Editing a nanobody against NEQ179

The target was NEQ179, with this sequence: MDINEIRRHVMEGKAVIGTNKTLKLLKLGQLSAVVLAKNVPDYIKEDIEYYAKLSNIPVIQVDLFNDELGAALKKRFKVSVVGILK

The starting nanobody, numbered sequentially along its chain, was: QVQLQESGGGLVQAGGSLRLSCAASGTSISRAHMGWYRQAPGKEREFVAAIYTNGFIYYADSVKGRFTISRDNAKNTVYLQMNSLKPEDTAVYYCAVSNSVIVSDGNWDYWGQGTQVTVSS

Backbone model:
């Protein structure tokens, strides 16, 4: 998956950032994909995996640490989890 | 048990087109993530395109607008239509499949043997 495409979704308001927002919308069936940083904590990865399986959506783990993912998305903070809106 | 067989590679002039096929056996592509990667001599294998179980599709920036990934569930086959080919597209193209919910870049469950694509100027 291309980081530029993820950034485009974020800039167009077609994505949510953060574990809590992503899990909430994932449980509500409002996401089409989830993106994870390389160093996302295991307990978050397991929660995301469980609910993504129930919703039959992909979880894509990029080869970027959360500081790198945050920078790539033009954010001034670390990003571990991104939810892509339907 | 899972096997992937790529075909459709060959020699083509710059600006030309090729369609790669990836026939799968031992798994159903309708319930799997499918991807294309490529590797030029002396370079690392790089992501090209993927199609996920829910129909989500992603492309590398270098191929976006020129390549199209698709699947035919009845034939259990994934395709890569490659248009406006450039010499930089010369590589061995690999098909990959994952049944896992989480797909890490470059870490797919099964890989094909690859098909050579050579683009001459």
């Amino acid at each position: 998956m291309d980081i530029n495409e993820i950034r485009r979704h974020v800039m167009e308001g077609k994505a949510v950032i953060g574990t809590n927002k992503t899990l909430k919308l994932l449980k509500l069936g409002q996401l089409s994909a989830v993106v994870l940083a390389k160093n996302v904590p295991d307990y978050i990865k397991e929660d995301i995996e469980y609910y993504a399986k129930l919703s039959n959506i992909p979880v894509i783990q990029v080869d970027l640490f959360n500081d790198e993912l945050g920078a790539a998305l033009k954010k001034r903070f670390k990003v571990s989890v991104v939810g892509i809106l339907k | 048990q899972v096997q992937l067989q790529e075909s459709g590679g060959g020699l083509v002039q710059a600006g030309g087109s090729l369609r790669l096929s990836c026939a799968a056996s031992g798994t159903s592509i309708s319930r799997a993530h499918m991807g294309w990667y490529r590797q030029a001599p002396g370079k690392e294998r790089e992501f090209v395109a993927a199609i996920y179980t829910n129909g989500f599709i992603y492309y590398a920036d270098s191929v976006k607008g020129r390549f199209t990934i698709s699947r035919d569930n009845a034939k259990n086959t994934v395709y890569l239509q490659m248009n406006s080919l450039k010499p930089e597209d010369t590589a061995v193209y690999y098909c990959a499949v994952s049944n896992s919910v989480i797909v890490s870049d470059g870490n797919w469950d099964y890989w094909g043997q690859g098909t050579q694509v050579t683009v001459s100027s």

All structures and binding outcomes here were computed, and none was checked by experiment.

The first design changed the nanobody's Asn54 to Leu and Tyr59 to Trp, both in CDR2, for a large predicted loss of affinity. Asn54 had hydrogen-bonded to the backbone of target Ser32, which a leucine side chain cannot do, while Tyr59 had only grazed target Asp2. The variant had no reliable modelled position on the target, and either edit could have been responsible.

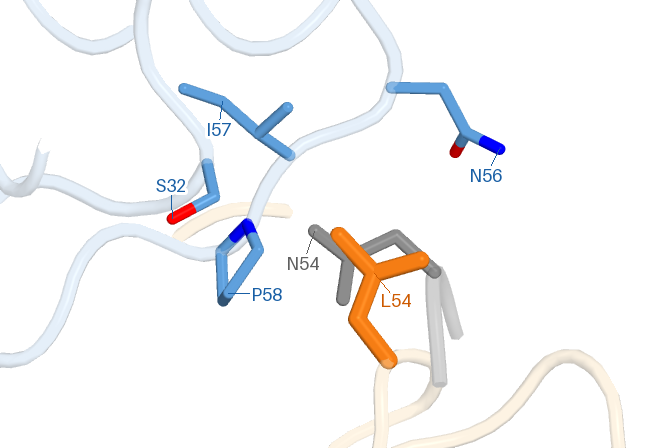
Asn54 to Leu near target Ser32, Asn56 and Pro58, with the old side chain gray, the new one orange and target residues blue. Throughout, dashed lines are the polar contacts of just the one model drawn; the description keeps to bonds found in a majority of the models.

In the same loop, Tyr52 to Gln was predicted to reduce binding sharply. The tyrosine had rested against target Pro58 and Ile60, and without it no convincing complex emerged. That nonpolar patch probably needed a broad ring, which a flexible, polar glutamine could not supply.

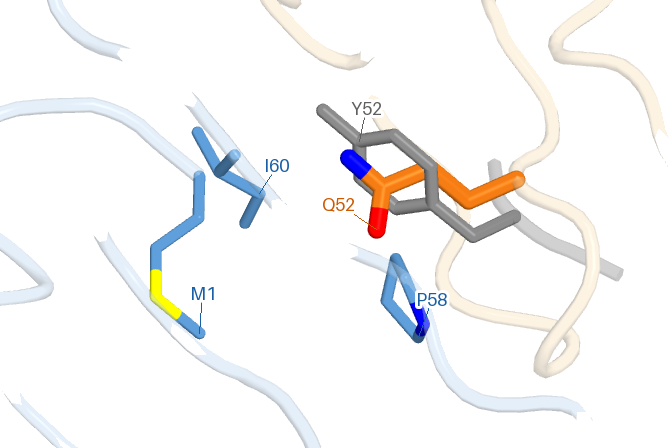
Tyr52 to Gln beside target Met1, Pro58 and Ile60.

With Tyr52 to Ser and Phe56 to Pro, the nanobody was expected to bind far more weakly. Besides losing the tyrosine ring, CDR2 gave up a phenylalanine that had lain against target Ser32, Ala33 and Ile84. Proline may also have bent the loop. The binding arrangement became uncertain, and the damage could not be divided between the edits.

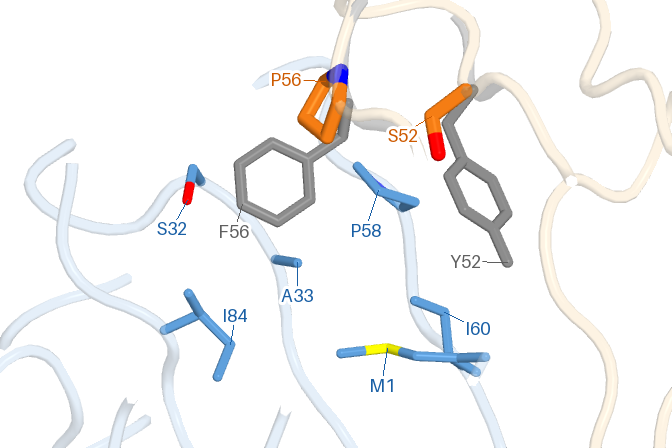
Tyr52 to Ser and Phe56 to Pro, overlaid on the starting pose by target Ser32, Ala33, Pro58, Ile60 and Ile84.

Two CDR3 edits, Ile102 to Val and Ser104 to Thr, were together about neutral for predicted affinity. Valine, shorter but still branched and nonpolar, met target Lys45, Glu49 and Val59 as isoleucine had. Threonine, like serine, only brushed target Gln61. The starting sequence remained the working design.

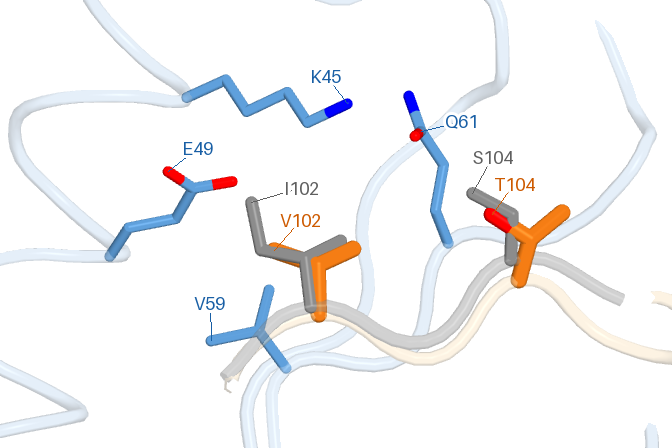
Ile102 to Val and Ser104 to Thr near target Lys45, Glu49, Val59 and Gln61.

Tyr59 to Asp with Ile102 to Glu brought a steep drop in predicted affinity. No dependable pose was found, so the explanation was conjecture. Glutamate put a charge where isoleucine had fitted against target Val59 and Glu49, and aspartate introduced another near target Asp2. Repulsion was plausible at either site.

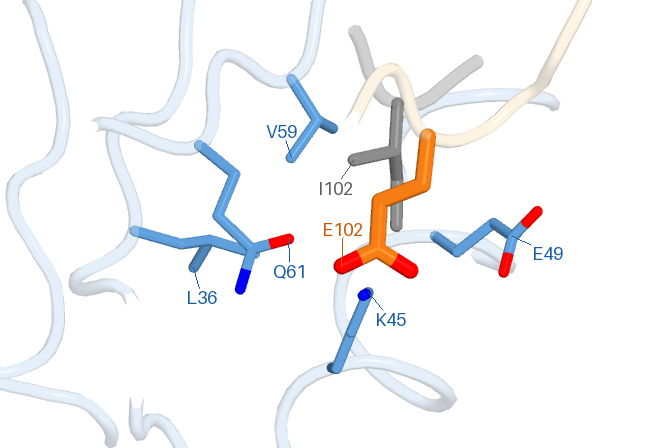
Ile102 to Glu, overlaid on the starting pose among target Leu36, Lys45, Glu49, Val59 and Gln61.

In CDR3, Ser98 to Thr boosted predicted binding greatly. Neither residue made lasting contact with the target, so the effect was presumably indirect, perhaps through the branched threonine steadying the loop. The nanobody's Phe56 left target Ser32 but reached Met1 and Ile60, and its Ile57 formed a backbone hydrogen bond with Met1. Its His33 and Phe47 lost their packing. This became the working design.

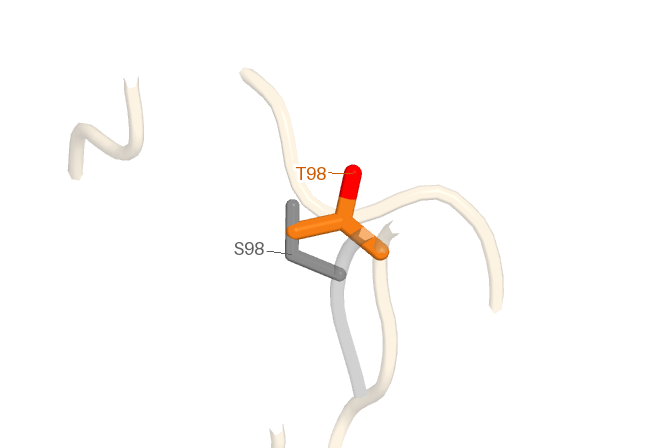
Ser98 to Thr, with no target residue close enough to draw.

The Arg31 to Thr variant was expected to bind about as tightly as the working design. This CDR1 position had no persistent target contact with either side chain, which probably explained why its charge was dispensable. The edit was not kept.

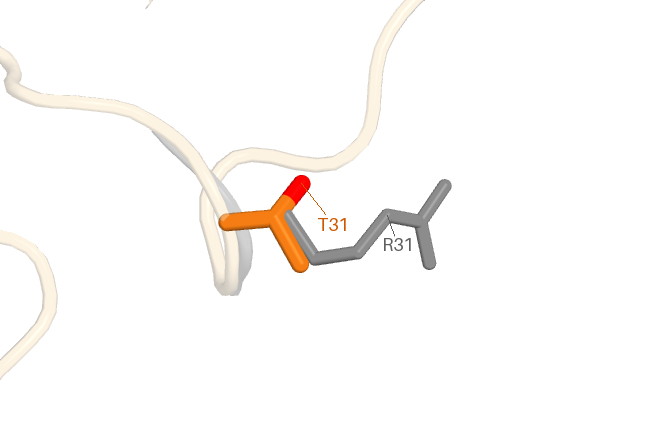
Arg31 to Thr, with no target residue in drawing range.

The pairing of Thr53 to Ser in CDR2 with Ser104 to Thr reduced predicted affinity greatly. Ser53 gained a hydrogen bond to target Asn56, and position 104 still just skimmed target Gln61. Elsewhere, the nanobody's Tyr58 came away from target Asp2 and Ile60, and its Tyr59 lost a backbone hydrogen bond with Met1. Those losses may have outweighed the new bond.

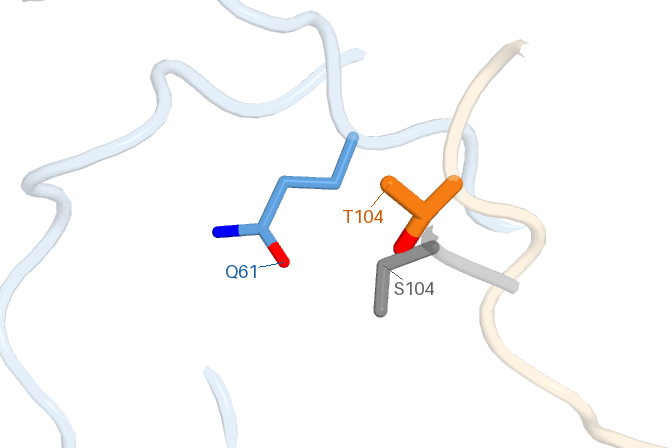
Ser104 to Thr next to target Gln61.

Ser104 to Thr alone also gave a large predicted loss. Its faint contact with target Gln61 was unchanged and offered no explanation. The differences lay farther off, where the nanobody's Tyr58, Lys64 and Val101 parted from target Val62, Asp2 and Ala52, respectively.

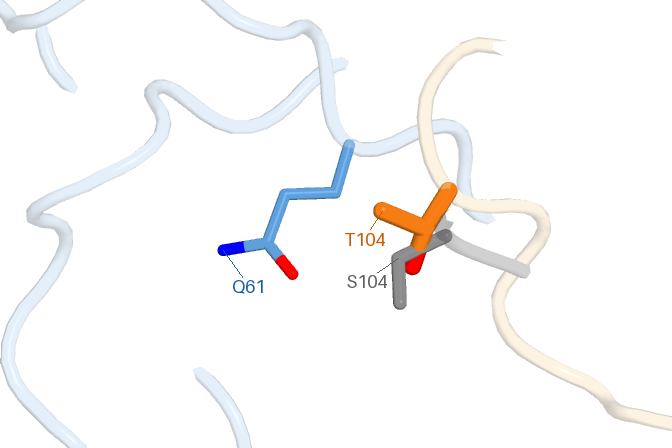
Ser104 to Thr and the neighboring target Gln61.

Combining Tyr58 to Ser in CDR2 with Ser104 to Thr improved predicted binding. The tyrosine had covered target Met1, Asp2, Ile60 and Val62, whereas the small serine hydrogen-bonded to Glu5 in a target helix. Thr104 stayed at the fringe of target Gln61.

The nanobody seemed to resettle: its Ile57 and Tyr59 lost their backbone bonds to target Met1, Phe47 regained contact with Met1, and Thr53 and Asn54 engaged target Asn56. Since Thr104 alone had been unfavorable, the gain pointed to Ser58, perhaps because a small hydroxyl suited this acidic spot better than a bulky ring. Both edits entered the working design.

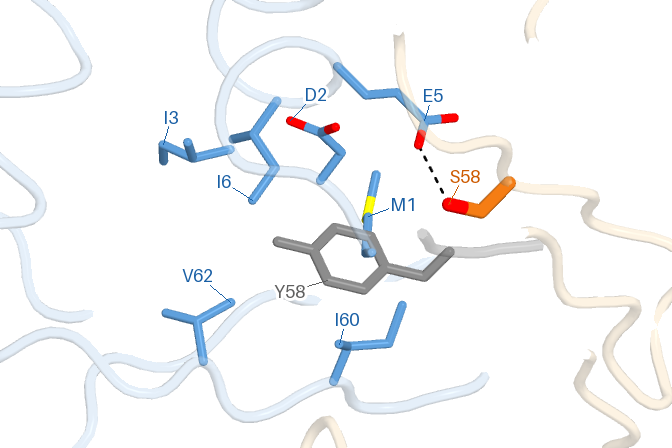
Tyr58 to Ser among target Met1, Asp2, Glu5, Ile60 and Val62.

With Thr53 to Ser alone, the nanobody was expected to bind about as well as the working design. The hydrogen bond to target Asn56 disappeared, while the nanobody's Val101 picked up target Ala52. That bond apparently mattered little or was easily offset. Thr53 stayed.

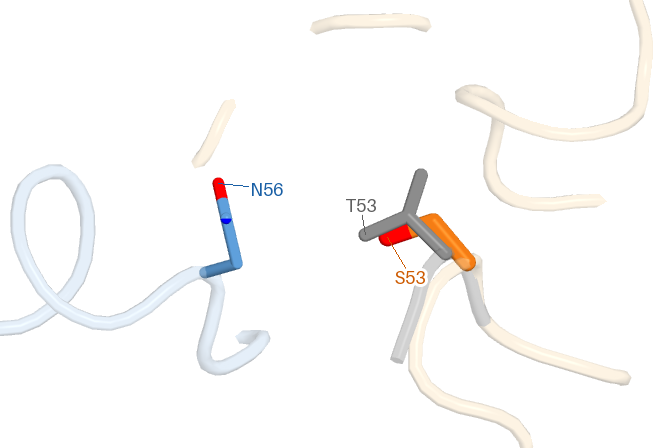
Thr53 to Ser beside target Asn56.

The Ser58 to Lys edit lowered predicted affinity drastically. Serine had bonded to target Glu5, and lysine might in principle have formed a salt bridge there, but the variant could not be placed on the target with confidence. The long, flexible side chain may have fitted poorly despite its complementary charge.

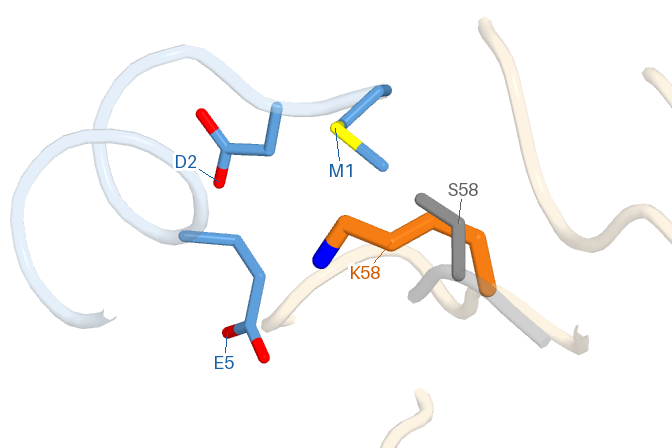
Ser58 to Lys near target Met1, Asp2 and Glu5.

Ala32 to Val in CDR1 with Gly106 to Lys in CDR3 produced a gain in predicted affinity. Neither position held a steady target contact before or after, and the nanobody's Asp105 even lost its backbone hydrogen bond with target Gln61. The contacts did not explain the gain, though either edit might have restrained its loop. Both were carried into the working design.

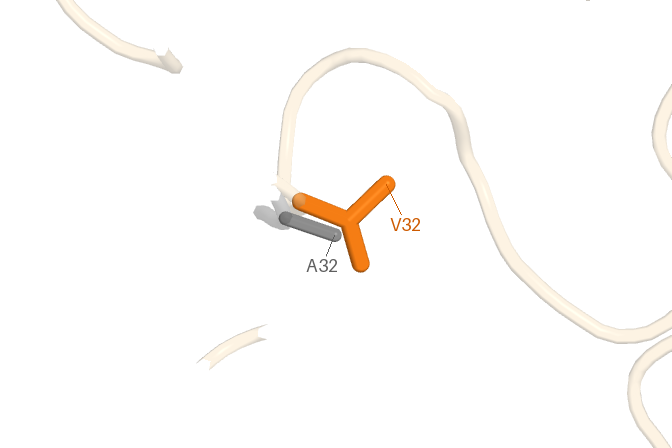
Ala32 to Val, with no target residue near enough to show.

In CDR3, Val101 to Asn left predicted binding essentially unaltered. Valine had packed against Glu49, Ala52 and Lys53 on a target helix and made a backbone hydrogen bond with target Val59. Asparagine kept only the Glu49 contact but added a hydrogen bond to it, apparently an even trade. The working design retained valine.

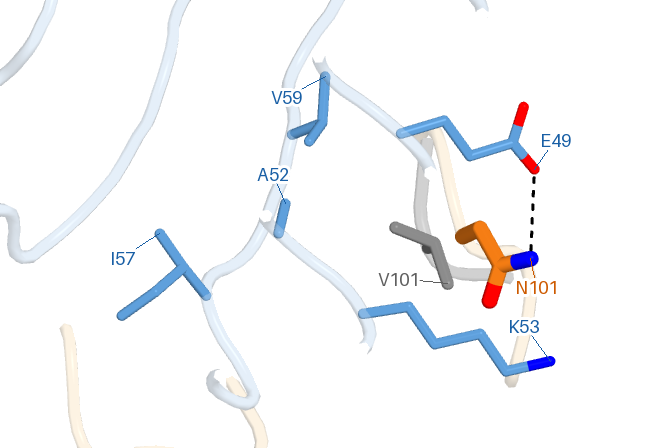
Val101 to Asn by target Glu49, Ala52, Lys53 and Val59.

The variant with Ile102 to Tyr and Val103 to Leu was expected to bind more weakly than the working design. Tyr102 kept the old contacts and added a hydrogen bond to target Gln61. Leu103 preserved the backbone bonds with target Val59 and Gln61 and reached Pro58. However, the nanobody's Asn54 and Phe56 both lost hold of Pro58, suggesting that the bulkier CDR3 had crowded CDR2.

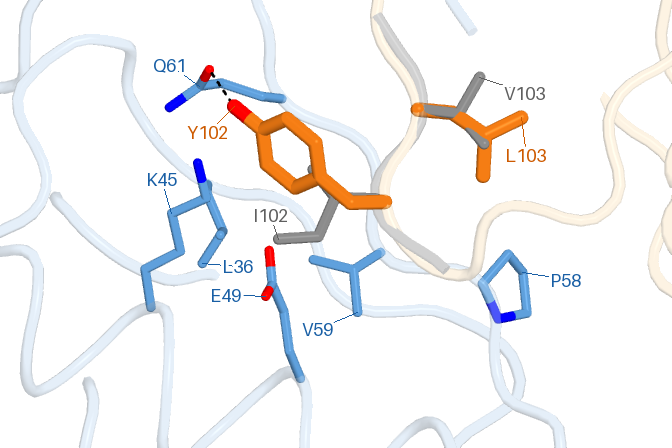
Ile102 to Tyr and Val103 to Leu with target Lys45, Glu49, Pro58, Val59 and Gln61.

Together, Asn54 to Tyr and Ile102 to Val cut predicted affinity severely. Tyr54 hydrogen-bonded to target Asn56 but gave up asparagine's bond to the Ser32 backbone and its packing on Pro58. The nanobody's Phe56 also lost target Ile84, and its Val101 lost Lys53. Val102 kept isoleucine's contacts and had been tolerated in an earlier pair, making Tyr54 the likelier cause, though it was never tested alone.

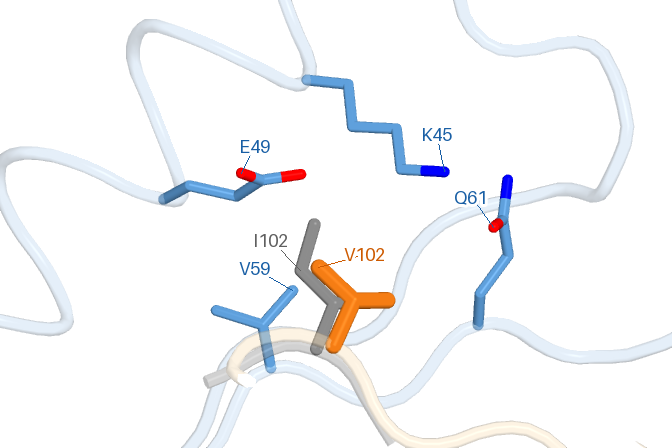
Ile102 to Val against target Lys45, Glu49, Val59 and Gln61.

Thr53 to Ser, made in the updated working design, came out level in predicted affinity. This time serine preserved the hydrogen bond to target Asn56, while the nanobody's Phe56 slipped off target Pro58. Threonine's methyl group seemed to contribute little, but the edit offered no reason to switch.

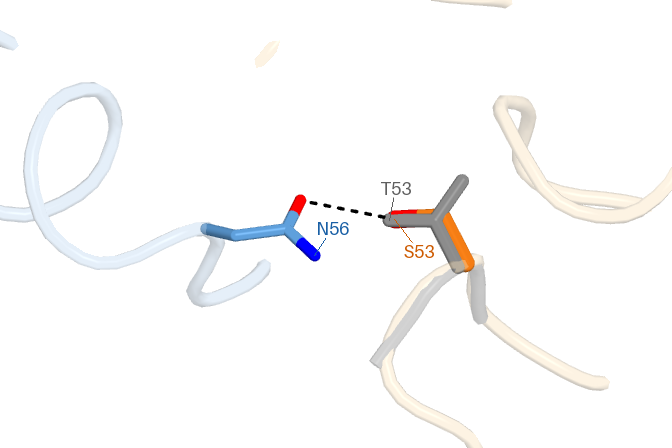
Thr53 to Ser facing target Asn56.

In CDR1, Ser28 to Thr with His33 to Asn made no appreciable difference to predicted binding. Position 28 had no regular target contact in either form, and asparagine gave up only histidine's glancing touch on target Pro58. Neither edit was adopted.

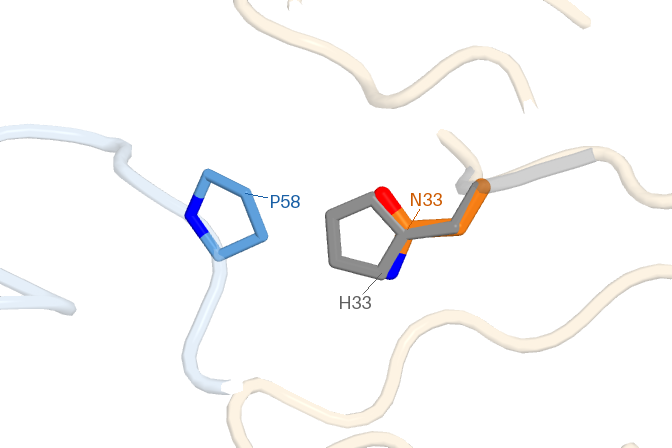
His33 to Asn near target Pro58.

The best design overall therefore carried Ala32 to Val, Tyr58 to Ser, Ser98 to Thr, Ser104 to Thr and Gly106 to Lys. It had a confidently modelled interface and was predicted to bind far better than the starting nanobody.

Its sequence was: QVQLQESGGGLVQAGGSLRLSCAASGTSISRVHMGWYRQAPGKEREFVAAIYTNGFISYADSVKGRFTISRDNAKNTVYLQMNSLKPEDTAVYYCAVTNSVIVTDKNWDYWGQGTQVTVSS

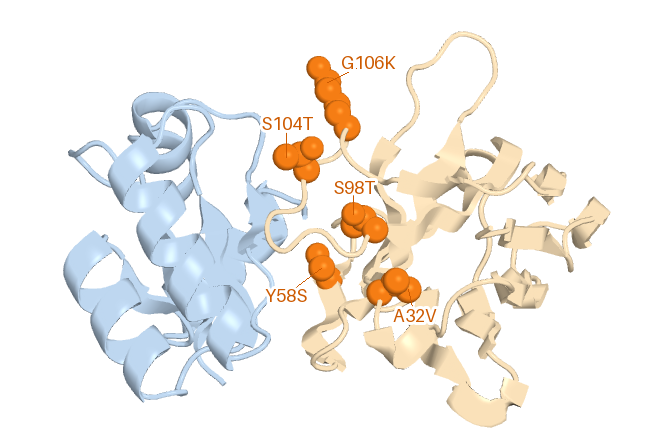
The whole final complex, with the target pale blue, the nanobody pale orange and side chains that differ from the start as orange spheres.

Against NEQ179, the predictions favor an interface carried by CDR2 and CDR3. In CDR2, they favor aromatic rings at 52 and 56, covering the largely nonpolar target surface around Met1, Ala33, Pro58, Ile60 and Ile84. A compact hydrogen-bonding residue suits position 54, by the backbone of target Ser32, although that evidence came from paired edits. Serine is preferred at 58, facing target Glu5, and either threonine or serine serves at 53. The framework adds packing from Phe47 to target Met1 and a salt bridge from Asp61 to target Arg8, neither tested by an edit.

In CDR3, the predictions favor modest, branched nonpolar side chains at 101 to 103, where the backbone pairs with the target strand at Val59 and Gln61, though 101 also accepts asparagine. Away from the contact surface, they favor Thr98 and the combination of Val32 and Lys106.

The changes to avoid, on these predictions, are stripping the CDR2 rings at 52 and 56, placing lysine at 58, and using Thr104 alongside Thr98 while Tyr58 remains. Bulky or nonpolar replacements at 54, an acid at 102, and enlarging 102 and 103 together also look unfavorable, though each appeared only in a design with two edits.